# Substitutions in a minibinder against CoA pyrophosphatase

The target is CoA pyrophosphatase from Propionibacteriaceae.

Target sequence: MLLTEAADPEVTFVTRAETLRRHAGQVALPGGAVDPGDESRFATALREAHEEIGLDPVGVSLVGELPPLWVPASRYDVTTVVATWRGDGELWPADPAETGAVHQFAVSALAAPGTRVTAQHPLGFRGPAFVLDDTFIWGLTAHLVDWVLDLAGWARPWDKSRVVDIPERFLRD

Starting binder sequence: QNLHLELLRDILKTYSQLRKKFAKNPDDEEEALKELKKFKKKFIKKRKELHEKTGIVFDYSDSDKSLDKHIESIIKVIEEAKR

Predicted complex (target, then binder):
Amino acid sequence: MLLTEAADPEVTFVTRAETLRRHAGQVALPGGAVDPGDESRFATALREAHEEIGLDPVGVSLVGELPPLWVPASRYDVTTVVATWRGDGELWPADPAETGAVHQFAVSALAAPGTRVTAQHPLGFRGPAFVLDDTFIWGLTAHLVDWVLDLAGWARPWDKSRVVDIPERFLRD
Amino acid sequence: QNLHLELLRDILKTYSQLRKKFAKNPDDEEEALKELKKFKKKFIKKRKELHEKTGIVFDYSDSDKSLDKHIESIIKVIEEAKR
Repeated sequence: MLLTEAADPEVTFVTRAETLRRHAGQVALPGGAVDPGDESRFATALREAHEEIGLDPVGVSLVGELPPLWVPASRYDVTTVVATWRGDGELWPADPAETGAVHQFAVSALAAPGTRVTAQHPLGFRGPAFVLDDTFIWGLTAHLVDWVLDLAGWARPWDKSRVVDIPERFLRD
Repeated sequence: QNLHLELLRDILKTYSQLRKKFAKNPDDEEEALKELKKFKKKFIKKRKELHEKTGIVFDYSDSDKSLDKHIESIIKVIEEAKR
């Protein structure tokens, strides 16, 4: 999770390329699997962010790591690295075959009660989600943002009974 | 100076320290439970102090349940690492 060094930080997201077979058009945090030769989870996160969004690793400072989460759908333990950068460089889809867009949303916008909804899967599963203009953040990404908002004291009360169905285009595999 | 980022840094540092401590002393369950209870209390108190300093009027009834769930998830990860 990449945050700008500001009073109201911006969180950086990617939208997966529409041409991908899996998770096309879904919003995610920059990241990926550990490679041989990565010295740490932070090193993996910096390498993946540089590849996906052109992040210069020199200006990035580690905040910490979230505890690992087991993701049943992927069968992986996910470790989220939290880091800051000054926000004075350009970020872009540096690998357009994998990355369709780069988004930055302020923590104040993500925490706004009107942004927050409960997403419902057709199988009945529910979780936190964020609606920001035409961007829909759900699933693992929304769980991680929800977690960080609480841990950092940014969270505000929101209406968890406001349920929306996950758009069908994100359910195609 | 961002007090929210300092709070986040503090909780993640404390988590890392507790995880390392449990890796060294896996058999001391009473001490482990005591440290986890202290961690939860410390963090809830620091979050409340932050909201008081920023003048945010906040309904803690729903937020406390969400925060408790996220802290308990951290505690569960530490407990599982012990096994």

All structures and binding effects here are computed, and only experiments could confirm them.

## Trial 1: p.Arg47Asp

Q: Arg47, in the binder's helix 2, grazes target Asp150, Gly153 and Ala155. What does reversing its charge do?

A: The variant scores far below the starting design. It cannot be placed reliably on the target, perhaps because Asp150 repels the new carboxylate.

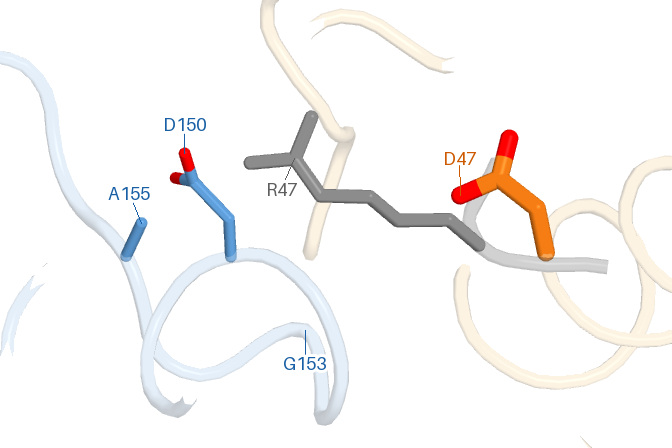
The p.Arg47Asp site, with the old side chain gray, the new one orange, and target Asp150, Gly153 and Ala155 blue. The close-ups each come from a single predicted structure, whose polar contacts are dashed; the text follows the consensus of the predictions, so the two can differ.

## Trial 2: p.Ile44Val and p.Ile56Arg

Q: Neither binder Ile44, in helix 2, nor Ile56, in a loop, steadily touches the target. How do valine and arginine compare?

A: The pair is superior by the score and is carried forward. Arg56 brushes target Gly153, Trp154 and Arg156, while binder Leu5 gains contact with target Pro9, and binder Leu67 with target Leu151. A long polar side chain may suit the target loop's backbone, but neither substitution is tested alone.

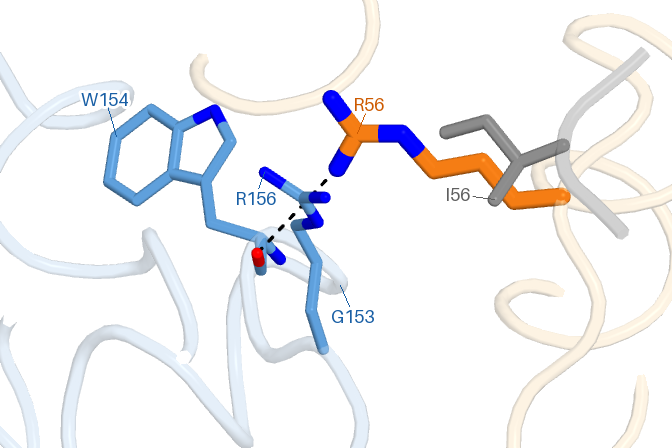
The p.Ile56Arg site with target Gly153, Trp154 and Arg156.

## Trial 3: p.Ser66Ala

Q: Binder Ser66, in helix 3, rests against target Leu151, and its backbone hydrogen-bonds to Trp147. What happens without its hydroxyl?

A: Binding becomes much less likely, by the model. Ala66 loses both contacts and only skims target Asp150. In this setting, serine may help seat helix 3.

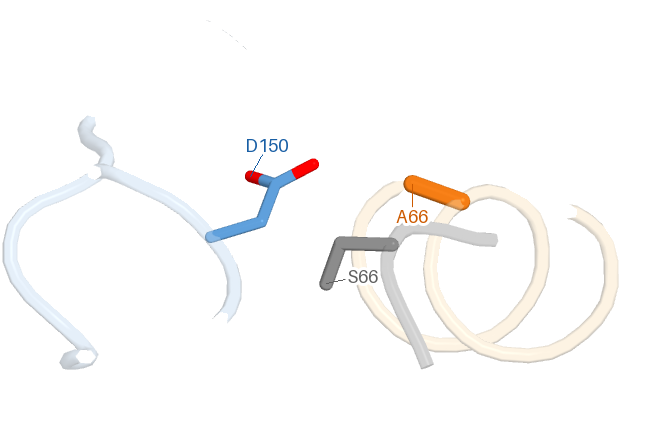
The p.Ser66Ala site beside target Asp150, with the old binder laid onto the new pose.

## Trial 4: p.Leu12Tyr and p.His51Asn

Q: Binder Leu12, in helix 1, lies against target Gly64, Glu65 and Val82. His51, in binder helix 2, hydrogen-bonds to the backbone of target Gly153. How do tyrosine and asparagine fare?

A: They score far below the best design so far, and no dependable pose emerges. Tyrosine may be too bulky, or asparagine too short to reach its partner.

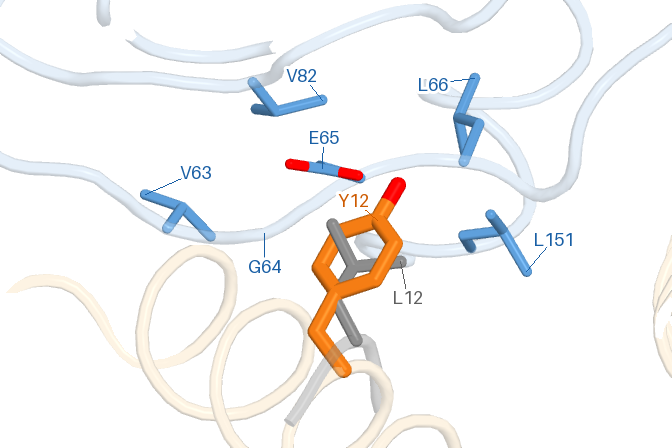
The p.Leu12Tyr site with target Gly64, Glu65, Leu66 and Val82.

## Trial 5: p.Leu5Ile

Q: Binder Leu5, in helix 1, nestles against target Pro9, Thr84 and Trp154. What does its isomer do?

A: Isoleucine is expected to reduce affinity. It keeps Thr84 and Trp154 but loses Pro9, suggesting that branching nearer the backbone fits this patch less well.

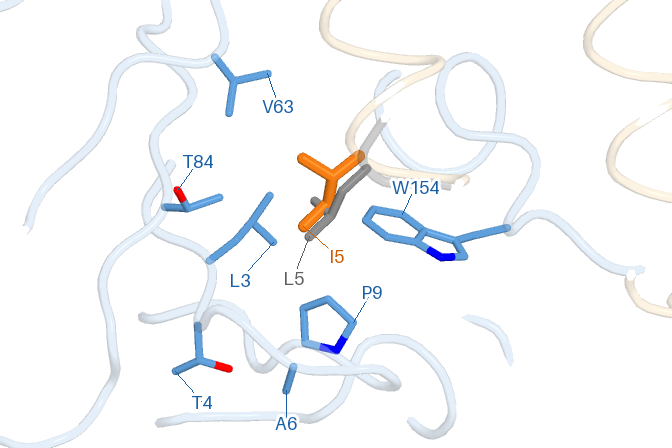
The p.Leu5Ile site with target Pro9, Thr84 and Trp154.

## Trial 6: p.Phe58Tyr and p.Ser66Ile

Q: Binder loop residue Phe58 touches target Ala155, while binder Ser66 engages target Trp147 and Leu151. What follows when both grow?

A: The result is far inferior by the score. Tyr58 adds contact with target Arg156, but Ile66 loses serine's partners and merely grazes Asp150. Isoleucine may be too large for this spot, though the two effects cannot be separated.

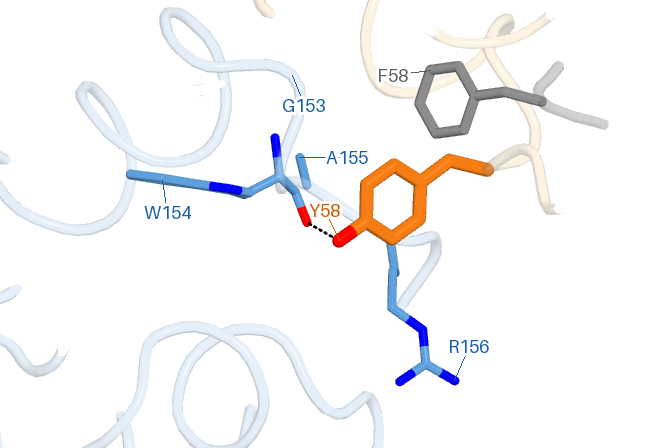
The p.Phe58Tyr site near target Ala155 and Arg156, with the old binder laid onto the new pose.

## Trial 7: p.Leu7Phe and p.Arg47Gln

Q: Binder Leu7, in helix 1, contacts target Ala152, and binder Arg47 now hydrogen-bonds to the backbone of target Asp150. What comes of a ring at 7 and a neutral amide at 47?

A: By the model, this variant is less likely to bind. Phe7 reaches target Leu151 as well as Ala152, but Gln47 lacks the hydrogen bond. Losing arginine's reach and charge may outweigh the added packing.

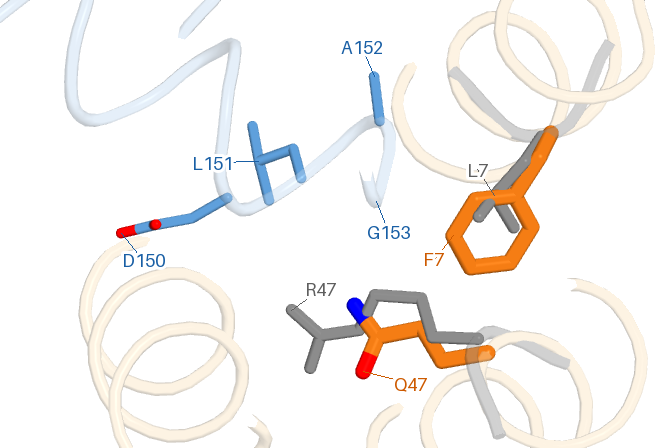
The p.Leu7Phe and p.Arg47Gln sites with target Asp150, Leu151 and Ala152.

## Trial 8: p.Leu5Phe and p.Arg19Ile

Q: In binder helix 1, Leu5 meets target Pro9, Thr84 and Trp154, while Arg19 scarcely reaches Pro68. How do phenylalanine and isoleucine perform?

A: Together they are expected to reduce affinity sharply. Phe5 adds target Leu3 and Ile19 meets target Pro67, but binder His4 loses its packing with target Ala152 and its hydrogen bond to Gly153. The new contacts may come at the cost of shifting helix 1.

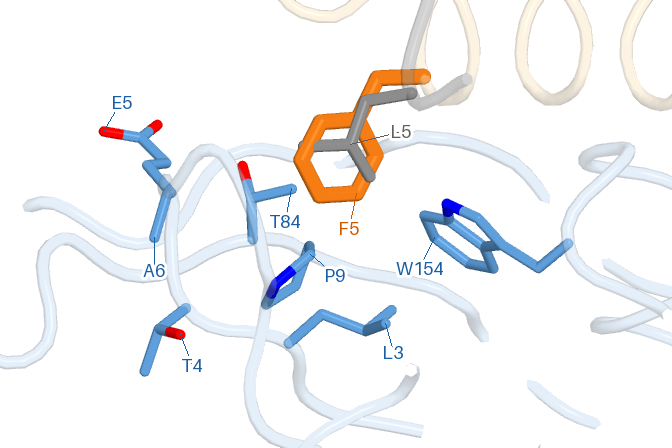
The p.Leu5Phe site with target Leu3, Pro9, Thr84 and Trp154.

## Trial 9: p.Ser73Tyr

Q: Binder Ser73, in helix 3, sits against target Pro67. What does a large aromatic side chain do here?

A: It scores below the best design so far. Tyr73 leans on target Trp147 instead and hydrogen-bonds to the backbone of Pro68. These contacts do not readily explain the decline.

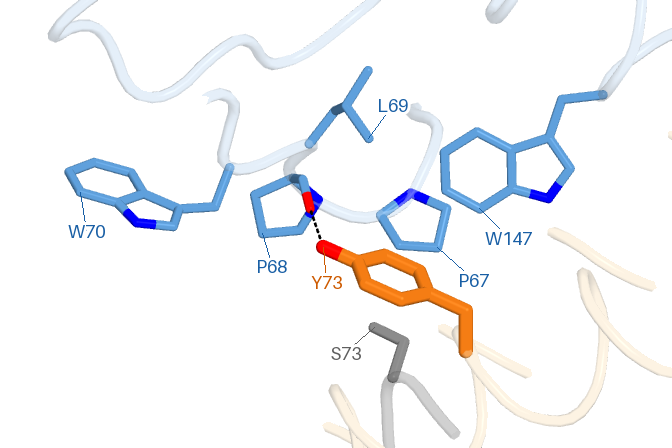
The p.Ser73Tyr site near target Pro67, Pro68 and Trp147, with the old binder laid onto the new pose.

## Trial 10: p.Arg9His and p.Leu50Ile

Q: Binder Arg9, in helix 1, lies along target Val63, and Leu50, in binder helix 2, brushes target Ala152. How do histidine and isoleucine compare?

A: The model makes binding much less likely. His9 still touches Val63, Ile50 has no lasting contact, and binder Leu67 leaves target Leu151. Such modest changes leave the size of the drop unexplained.

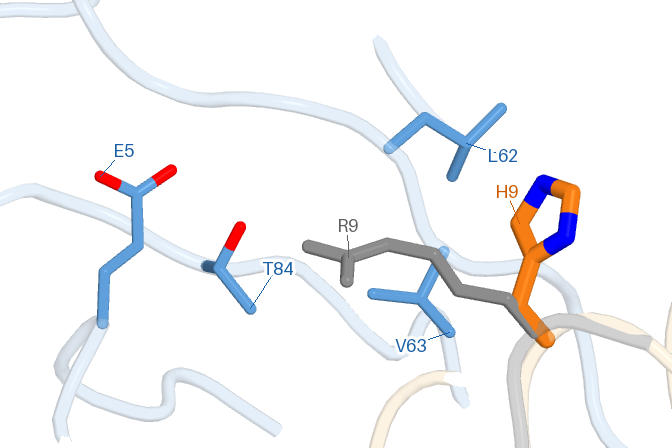
The p.Arg9His site with target Leu62 and Val63.

## Trial 11: p.Arg9Asn

Q: What if binder Arg9 alone, still resting on target Val63, becomes asparagine?

A: By the score, this is far inferior. Asn9 trades packing against Val63 for a hydrogen bond to its backbone. Together with trial 10, this suggests that arginine's length or charge matters.

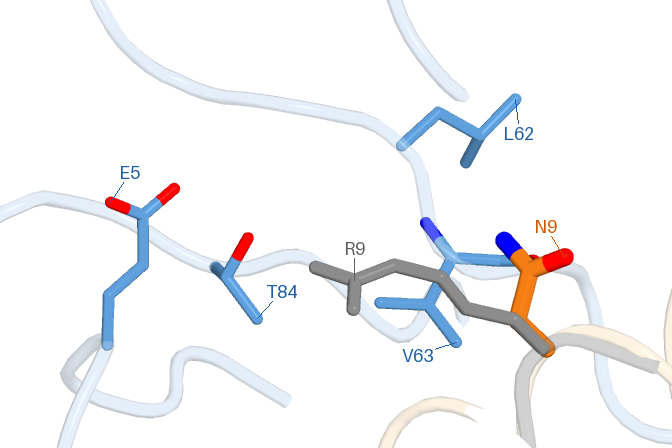
The p.Arg9Asn site with target Leu62 and Val63.

## Trial 12: p.His70Ile and p.Ser73Tyr

Q: In binder helix 3, His70 contacts target Pro67, Trp147 and Leu151, and Ser73 touches Pro67. What happens with isoleucine at 70 and tyrosine at 73?

A: The pair scores above the best design so far and is kept. Ile70 fits against Pro67 and Leu151, Tyr73 covers target Pro67 and Pro68, and binder Arg47 gains a salt bridge with target Asp150. Since Tyr73 alone is unfavorable, isoleucine may let the ring settle over the prolines, which are good partners for aromatics.

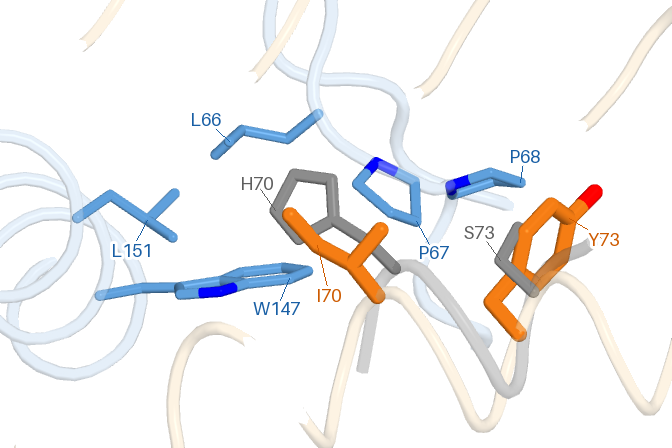
The p.His70Ile and p.Ser73Tyr sites with target Pro67, Pro68, Trp147 and Leu151.

## Trial 13: p.Ser66Ala

Q: Binder Ser66 now touches and hydrogen-bonds to target Asp150, besides engaging Trp147 and Leu151. What does alanine do in this background?

A: It is expected to enhance affinity and is carried forward. Ala66 retains the packing and its backbone bond to Trp147. Binder Tyr60 gains target Ala155, Arg156 and Pro157, although binder Arg47 loses its salt bridge. Only Ile70 and Tyr73 distinguish this variant from trial 3, so they probably seat helix 3 without needing the hydroxyl.

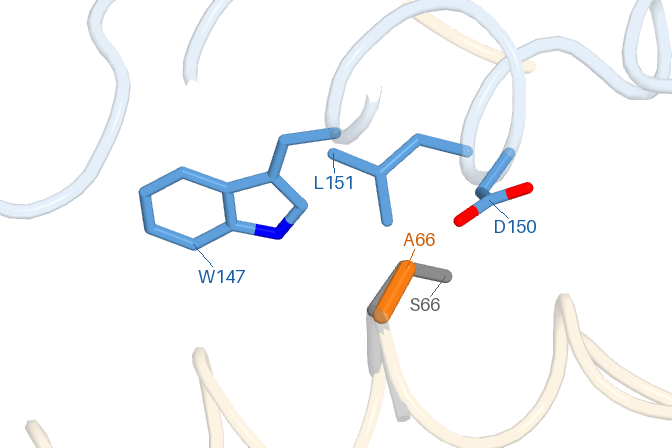
The p.Ser66Ala site with target Trp147, Asp150 and Leu151.

## Trial 14: p.Tyr15Asn

Q: Binder Tyr15, in helix 1, presses against target Pro67. How does a small amide compare?

A: Asparagine scores far below tyrosine. It only skims target Glu65 and Pro67, so losing the ring's broad contact is the likely cause.

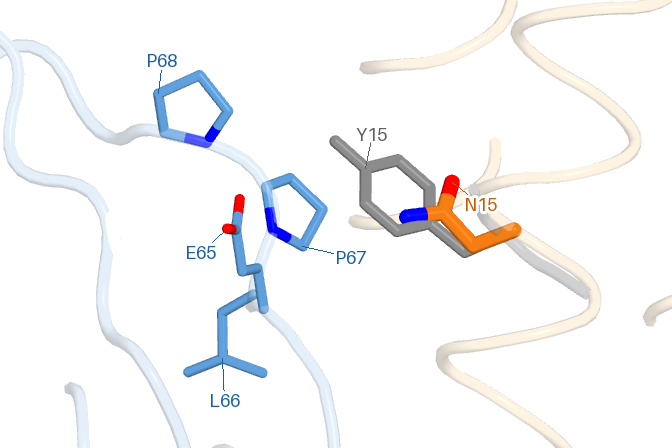
The p.Tyr15Asn site with target Glu65 and Pro67.

## Trial 15: p.Leu8Gly and p.Ser63Ala

Q: Binder Leu8, in helix 1, sits among target Val63, Leu151 and Ala152. Ser63, in binder helix 3, hydrogen-bonds to target Asp150. What does trimming both do?

A: The variant is far less likely to bind, by the model, and has no convincing pose. Glycine probably empties a hydrophobic site and loosens the helix, though the missing hydroxyl may contribute.

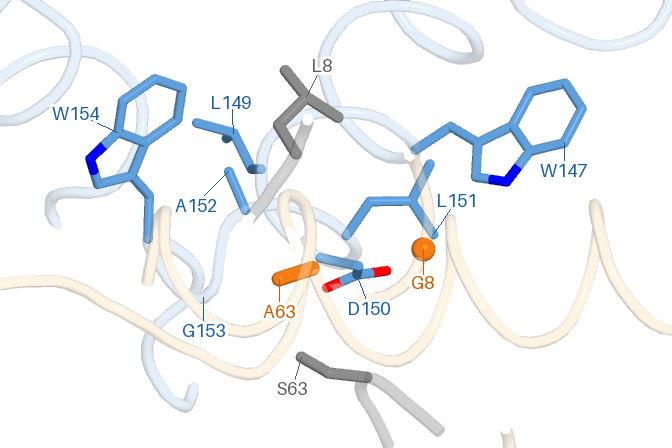
The p.Leu8Gly and p.Ser63Ala sites near target Asp150, Leu151 and Ala152, with the variant laid onto the earlier design's pose.

## Trial 16: p.Asp62Leu

Q: Binder Asp62, in helix 3, forms a salt bridge with target Lys160. How does leucine fare?

A: A reduction in affinity is expected. Leu62 touches target Asp150, which seemingly cannot make up for the lost charge pair, and binder Phe58 loses target Arg156 and Pro157.

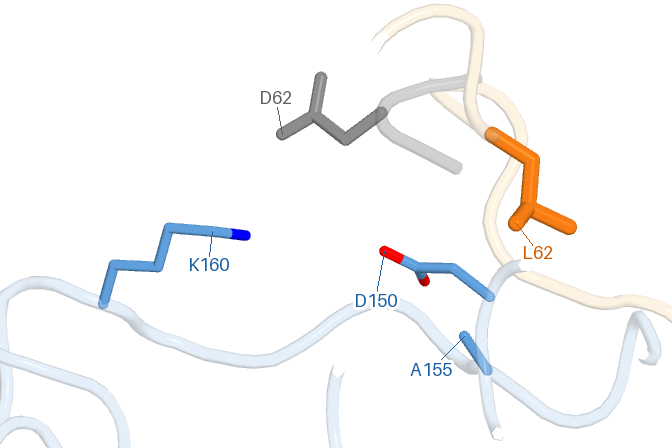
The p.Asp62Leu site with target Asp150, Ala155 and Lys160.

## Trial 17: p.Asp62Tyr and p.Ala66Asp

Q: Binder Asp62 pairs with target Lys160, and binder Ala66 adjoins target Trp147, Asp150 and Leu151. What do tyrosine and aspartate bring?

A: The combination is inferior by the score. Tyr62 hydrogen-bonds to the target backbone at Ala155, and Asp66 at Leu151. However, the salt bridge is gone and Asp66 sits near the like charge of Asp150, and either could explain the decline.

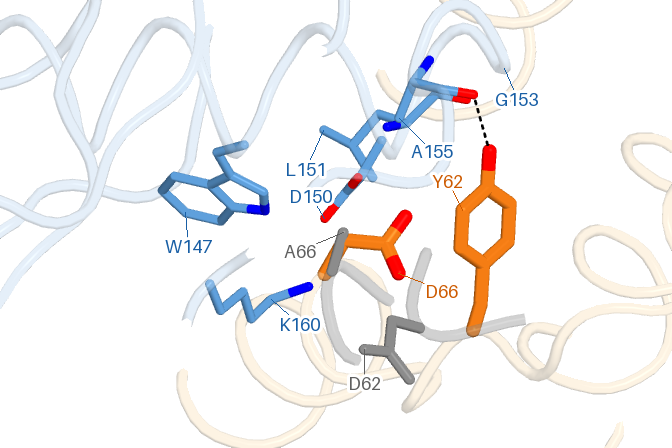
The p.Asp62Tyr and p.Ala66Asp sites with target Asp150, Leu151, Ala155 and Lys160.

## The resulting design

The overall best comes from trial 13 and scores far above the start, with a confidently predicted interface. It carries p.Ile44Val, p.Ile56Arg, p.Ser66Ala, p.His70Ile and p.Ser73Tyr.

Final sequence: QNLHLELLRDILKTYSQLRKKFAKNPDDEEEALKELKKFKKKFVKKRKELHEKTGRVFDYSDSDKALDKIIEYIIKVIEEAKR

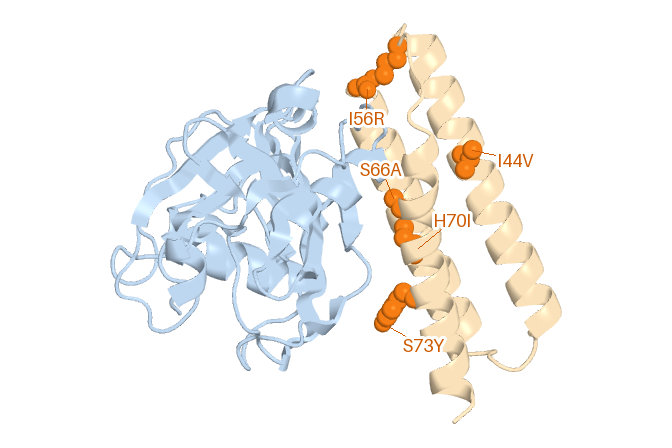
The final complex, with the target pale blue, the binder pale orange and the substituted side chains as orange spheres.

## What this target wants from a binder

The predictions favor nonpolar cover for target Val63, Pro67, Leu151 and Trp154. Binder helix 1 supplies it through leucines at 5, 8 and 12, a long arginine at 9 and an aromatic ring at 15. On binder helix 3, they favor Ile70 and Tyr73 together, and a small residue at 66, with alanine preferred only once that pair is present.

Polar contacts surround this core in the model. Binder His51 and Arg56 hydrogen-bond to the target backbone from Gly153 to Ala155, binder Ser63 bonds to target Asp150, and binder Asp62 pairs with target Lys160. The binder's aromatic Phe58 and Tyr60 cover target Arg156 and Pro157.

The predictions argue against acidic residues near target Asp150, reshaping or shrinking helix 1's contact residues, and giving up the charge at binder position 62. Several of these preferences rest on paired substitutions and remain tentative.